Side-chain edits in an antibody Fv directed at a Vagococcus acetyltransferase

The target is the [ribosomal protein bS18]-alanine N-acetyltransferase of Vagococcus, or possibly one domain of it: MIKHKEEYGKEELAQRLWQISQASFDYGSPWNVDQFLADINNPVSHYVLVEKVEKVIGYVVFHQVLDEAEVINIAVLPEFKGKKVAQELLEYGLKEIGENVQQVFLEVRETNDSAKGLYLKVGFEEIGRRKAYYHHPEEDGLVMRWQTN

The starting Fv has the sequence: VH: EVQLQESGPSLVKPSQTLSLTCSVTGDSITDDFWSWIRKFPGNKLEYMGYISMEGRTEYHPSLKSRISITRDTSKNQHYLQLSSVTTEDTATYYCANDFVYYWGEGTLVTVSA VL: DIVLTQSPATLSVTPGDSVSLSCRASQSIDEDLHWYQQKSHESPRLLIKYASILESGIPSRFSGSGSGTDFTLSINSVETEDFGMYFCQQDYTDLDTFGGGTKLEIK

The site centres on a loop, P78 to G82, and the helical stretch that follows, which carries K83, K84, V85, Q87, E88, E91 and Y92. Strand residues M1, I2, V50, K52 and I57 and helical residues S114 and K121 complete it. Numbering is sequential along each chain. Binder residues are marked VH or VL, and unmarked residues are the target's.

At the start, acidic side chains of the Fv pair with K52, K84 and K121, while CDR-H2 faces Q87, E88 and E91. All structures here are computed, and every verdict on binding is a prediction drawn from a modelled interface rather than a measurement. Each step is compared with the reference, the best design up to that point.

1. The edit VL D91P, in CDR-L3, makes the Fv less likely to bind, by the model. The aspartate only grazes K83, and the proline keeps no consistent contact with the target. Elsewhere, VH E58 loses its salt bridge to K121 and VH M53 settles against E88. With so little direct contact at stake, the cost may come from constraining the loop or removing a negative charge near the lysines.

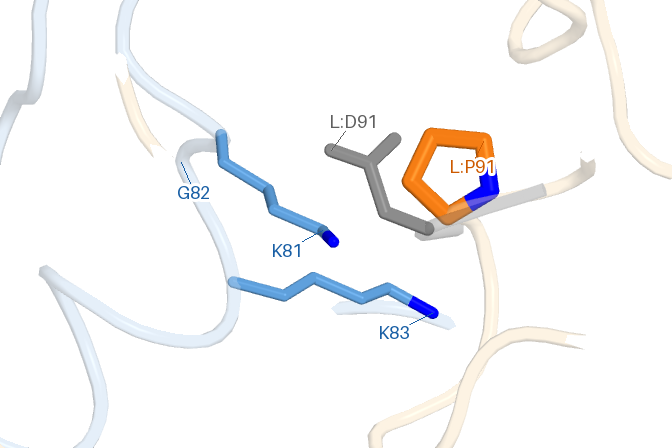
VL D91P near K81, G82 and K83, with the old side chain in gray, the new one in orange and target residues in blue. These views use one predicted model apiece and draw its polar contacts as dashes; only those that persist from model to model count as bonds in the text.

2. With VH R56Q, in CDR-H2, the model finds binding much less likely. The arginine lies along Q87 and forms salt bridges with E88 and E91, whereas the shorter, neutral glutamine makes no lasting contact. New packing by VH M53, VH D98 and VL Y50 does not compensate, which suggests that this acidic face of the helix needs a well-placed counter-charge.

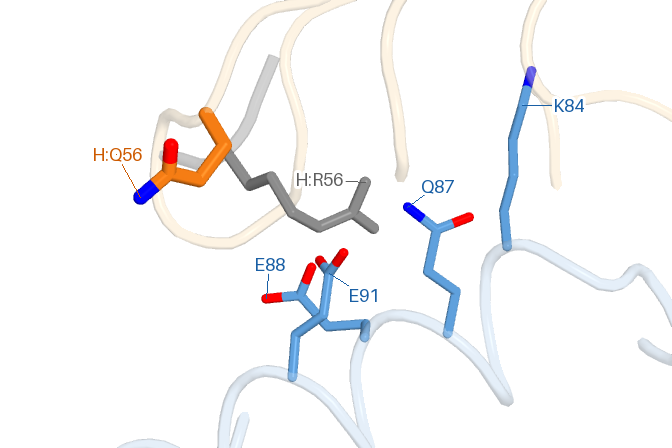
VH R56Q with K84, Q87, E88 and E91.

3. VL D91E leaves the predicted likelihood of binding essentially unchanged. The longer acid brushes G82 instead of K83, while VL D94 gains packing with K84 and VL D96 loses its salt bridge to that lysine. Unlike proline, glutamate preserves both charge and backbone freedom, and either could explain the tolerance. The starting design remains the reference.

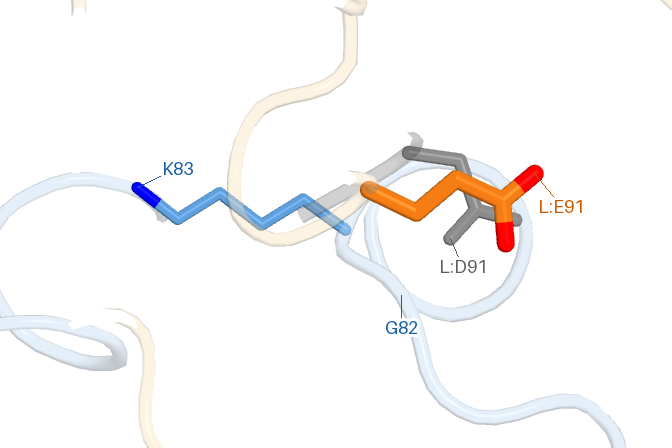
VL D91E beside G82 and K83.

4. VH R56K is much less likely to bind, by the model. The variant cannot be placed on the target with confidence, so there are no new contacts to interpret. Since lysine keeps the charge and still fares badly, as glutamine does, the position probably depends on arginine's reach and its broad guanidinium group, which can donate hydrogen bonds in several directions.

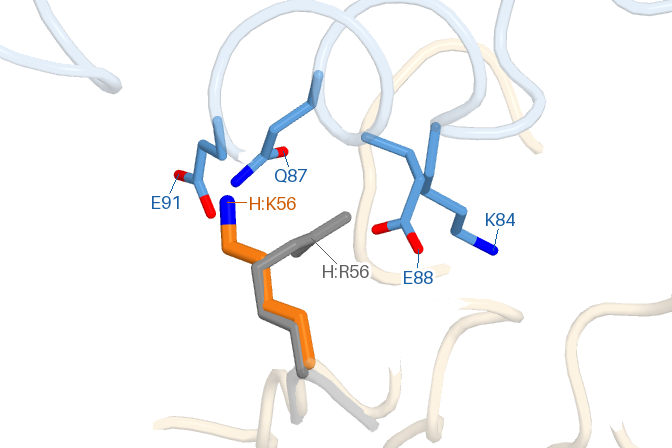
VH R56K, with the variant laid onto the earlier design's pose, near K84, Q87, E88 and E91.

5. After VH D31Y, in CDR-H1, the modelled chance of binding falls sharply. The aspartate hydrogen-bonds to K52 through its backbone, and the tyrosine variant has no reliable pose. A backbone bond could in principle survive the edit, so that contact does not explain the loss. The ring's bulk or the missing charge may be responsible.

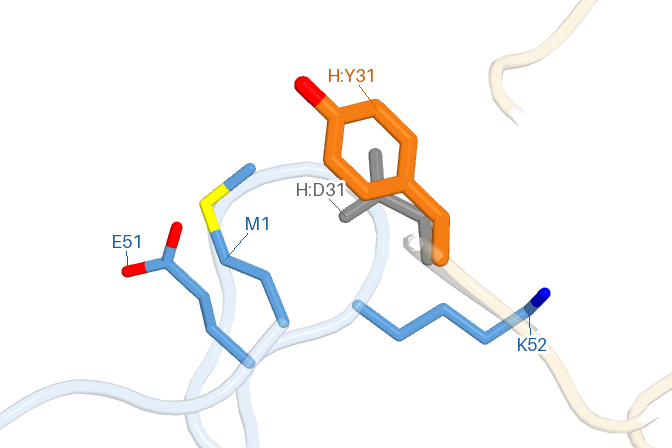
VH D31Y with M1, E51 and K52.

6. Together, VH Y50W in CDR-H2 and VL D94V in CDR-L3 give an Fv that the model finds about as likely to bind as the reference. The tryptophan rests against K84 as the tyrosine does. The valine exchanges a salt bridge with K121 for packing against K83, K84 and K121, and VH R56 comes away from Q87. That salt bridge appears dispensable, although the edits could be offsetting each other. Neither is kept.

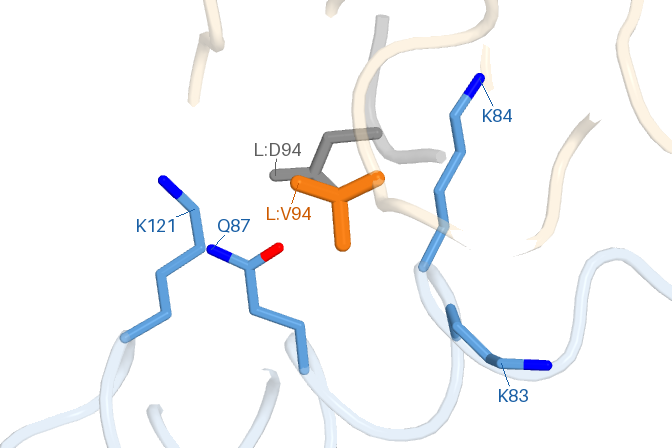
VL D94V among K83, K84, Q87 and K121.

7. VL D94S makes the Fv more likely to bind, by the model. The salt bridge to K121 becomes a hydrogen bond, and the serine also lies against K84 and bonds to it through its backbone. VH D98 gains packing with K84 too. A small polar residue seems to let the loop sit closer to K84 while still engaging K121. This design becomes the reference.

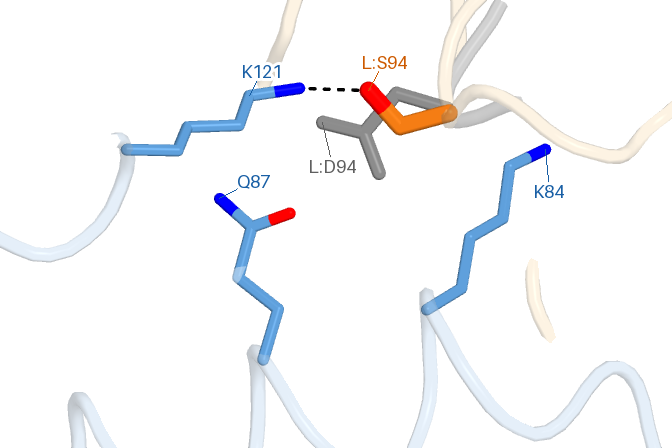
VL D94S with K84, Q87 and K121.

8. The model sees no real change in the likelihood of binding with VH M53L, in CDR-H2. Methionine rests on V50, whereas the branched leucine makes only glancing contact with M1, V50 and E88. The light chain also loses hydrogen bonds from VL Y50 to the P78 backbone and from the VL Y92 backbone to K83, along with the packing of VL S94 against K84. These losses leave the unchanged outcome unexplained, and methionine stays.

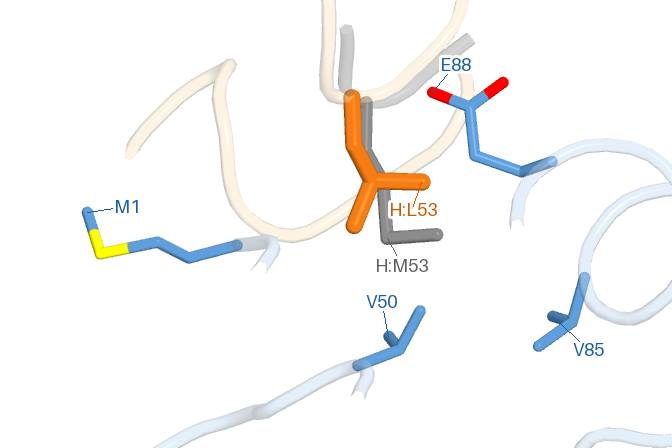
VH M53L near M1, V50, V85 and E88.

9. VL Y92P, in CDR-L3, is predicted to make binding far less likely. The tyrosine lies against K83 and S114 and hydrogen-bonds to K83 through its backbone, while the proline merely skims K83 and K84. VH D98 loses its hold on K81, and VL Y50 trades its bond to P78 for packing with K81. Proline removes both the aromatic ring and the backbone NH and restricts the loop, so the damage may have several sources.

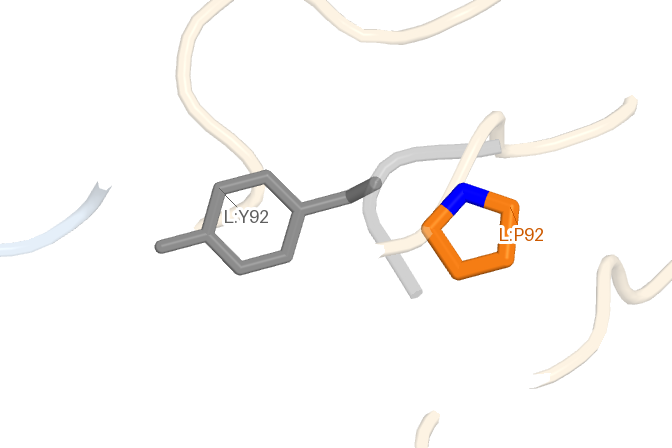
VL Y92P, with the old binder laid onto the new pose and no target residue close enough to be drawn.

10. Adding a hydroxyl through VH F33Y, in CDR-H1, lowers the modelled likelihood of binding. The ring still covers K84, V85 and E88 and gains hydrogen bonds to E88 and the K84 backbone, but VH D98 loses its salt bridge to K81. The new bonds may not repay the cost of taking the hydroxyl out of water.

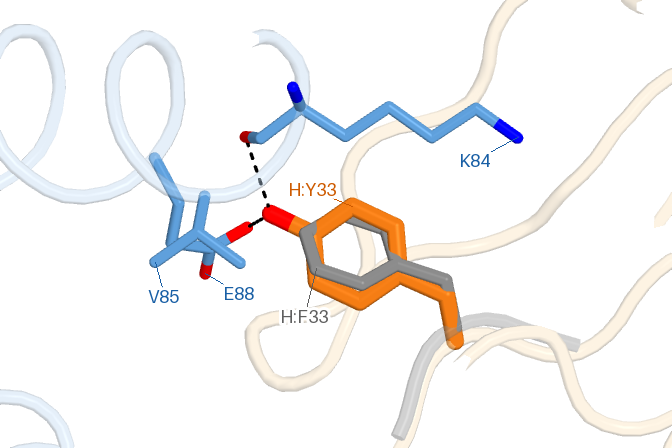
VH F33Y against K84, V85 and E88.

11. An Fv carrying VH F99D, in CDR-H3, is less likely to bind, by the model. Phenylalanine fills a largely nonpolar patch formed by I57, F80, V85 and the lysines K52 and K81. Aspartate leaves this patch and only approaches E79 and K81. Meanwhile, VH D32 replaces VH D27 as the salt-bridge partner of K52, and the light chain loses contacts with P78 and S114. Despite the nearby lysines, this position seems to call for hydrocarbon.

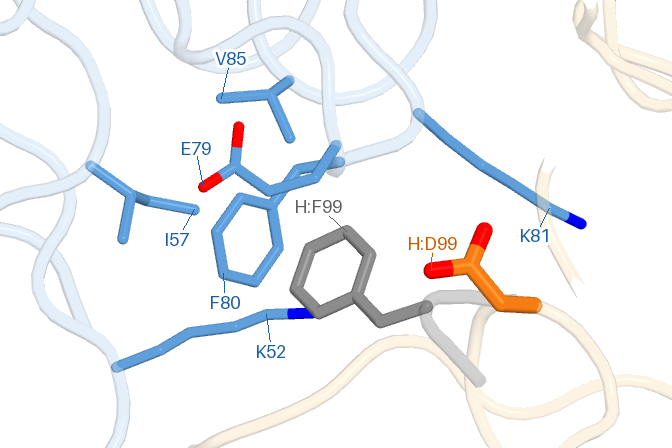
VH F99D with K52, I57, E79, F80, K81 and V85.

12. The pair VH F99L and VL D32V, the latter in CDR-L1, raises the predicted chance of binding. Leucine covers less than phenylalanine but keeps nonpolar contact with K52 and F80. Valine gives up the aspartate's salt bridge to K83 and leans on K81. Salt bridges form between VL D30 and K81 and between VH D32 and K52, and VH D31 meets M1. Contacts lapse between VH Y47 and K84, VH R56 and E91, and VH D98 and K81. The gain may reflect a better fit around K81, but it cannot be assigned to either edit alone. Both enter the reference.

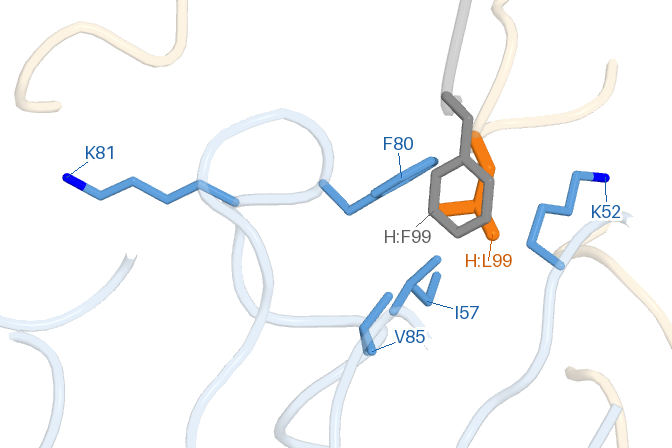
VH F99L with K52, I57, F80, K81 and V85.

13. By the model, VH S52M, in CDR-H2, leaves the Fv much less likely to bind. Serine hydrogen-bonds to E88, whereas methionine can only press against Q87 and E88. VH R56 loses its salt bridge to E88 and pairs with E91 instead, and the contacts of VH D31 with M1 and VL D30 with K81 disappear. The larger, nonpolar side chain probably crowds E88 while depriving its carboxylate of polar partners.

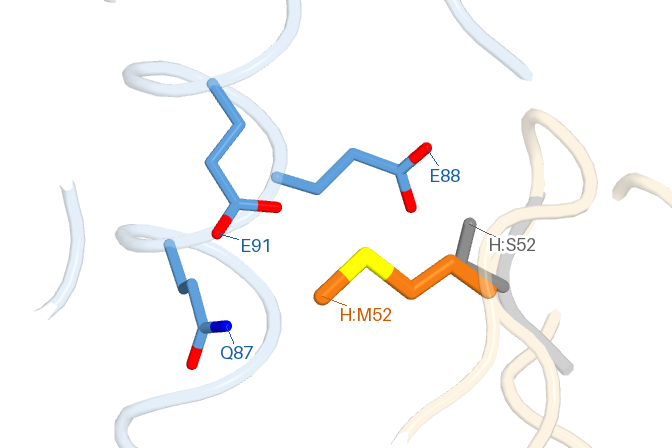
VH S52M with Q87, E88 and E91.

14. Combining VH M53Y with VL S94D makes binding far less likely in the model. Methionine touches M1 and V50 and bonds to E88 through its backbone; tyrosine contacts V50 and E88 but loses M1 and that bond. The restored aspartate regains the salt bridge to K121 but loses the backbone bond to K84. VH D31 also leaves M1, and although VH R56 pairs with E91 again, VH E58 comes close to that like charge. Step 7 suggests that the reversion accounts for some of the loss, but the tyrosine's share is not isolated.

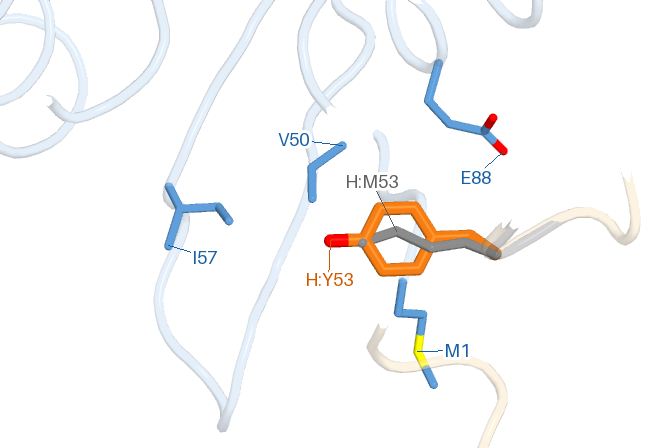
VH M53Y near M1, V50, I57 and E88.

15. VH D32N, in CDR-H1, is less likely to bind than the reference, by the model. The salt bridge to K52 becomes a neutral hydrogen bond, and the backbone of VH D31 releases the same lysine. Because asparagine is nearly the same shape as aspartate, the lost charge is the likely cause.

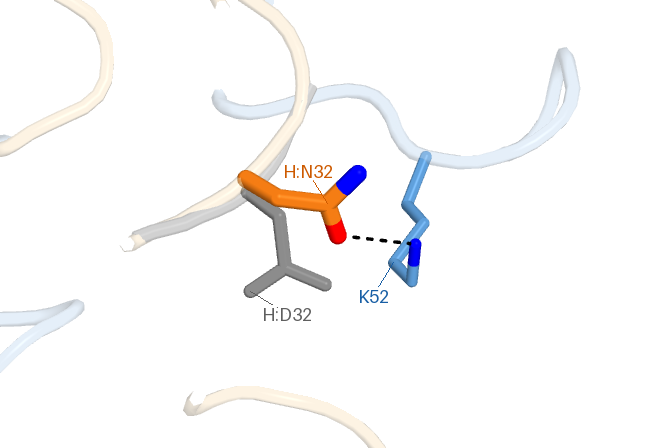
VH D32N beside K52.

16. With VH E54F, in CDR-H2, the model rates the Fv more likely to bind. The glutamate touches Y92 and bonds to E88 through its backbone. Phenylalanine keeps both contacts and spreads across I2, E88 and E91, while VH M53 gains packing with E88. The edit plausibly helps by covering nonpolar surface and by removing a negative charge from beside the target's glutamates. It is carried forward.

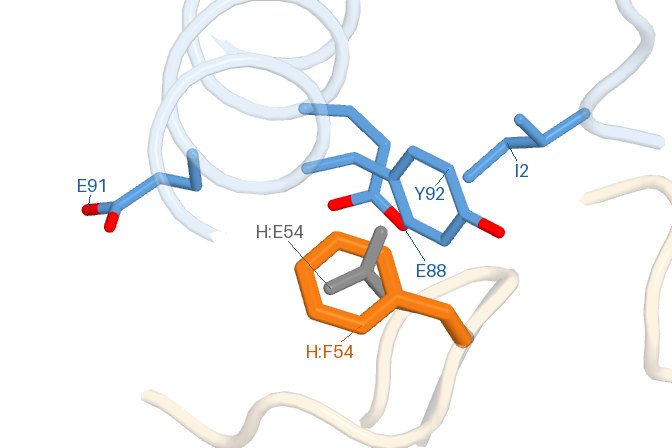
VH E54F against I2, E88, E91 and Y92.

The best design overall carries VH E54F, VH F99L, VL D32V and VL D94S. Its predicted interface is confident, and by the model it is far more likely to bind than the starting Fv. Its sequence is: VH: EVQLQESGPSLVKPSQTLSLTCSVTGDSITDDFWSWIRKFPGNKLEYMGYISMFGRTEYHPSLKSRISITRDTSKNQHYLQLSSVTTEDTATYYCANDLVYYWGEGTLVTVSA VL: DIVLTQSPATLSVTPGDSVSLSCRASQSIDEVLHWYQQKSHESPRLLIKYASILESGIPSRFSGSGSGTDFTLSINSVETEDFGMYFCQQDYTSLDTFGGGTKLEIK

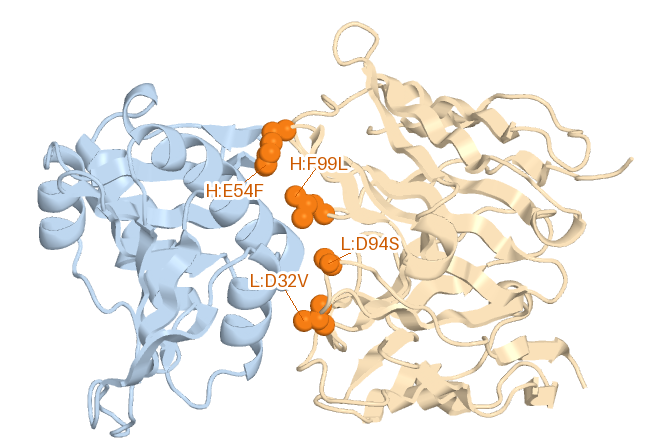
The final complex, with the target in pale blue, the binder in pale orange and the side chains that differ from the start as orange spheres.

The predictions favor a binder that surrounds E88 with a small hydrogen-bonding residue at VH 52, arginine at VH 56 and backbone bonds from VH 53 and VH 54. They favor nonpolar side chains alongside: phenylalanine at VH 54 over I2 and Y92, phenylalanine at VH 33 over K84 and V85, and methionine or leucine at VH 53 near V50. VH 99 should present a hydrophobic residue to F80, with leucine supported only in combination with valine at VL 32.

The target's lysines are mostly met by acids in the modelled complex: K52 by VH D27 and VH D32, K81 by VL D30 and VL E31, K84 by VH D98, VL D91 and VL D96, and K121 by VH E58. Of these, the charge at VH 32 has the most direct support. Not every lysine contact benefits from an acid, however, since serine is preferred to aspartate at VL 94, and tyrosine at VL 92 serves K83 and S114.

The predictions argue against proline at VL 91 or VL 92, tyrosine at VH 31 or VH 33, a bulky nonpolar residue at VH 52, an acid at VH 99, and replacing the VH 56 arginine, even with lysine.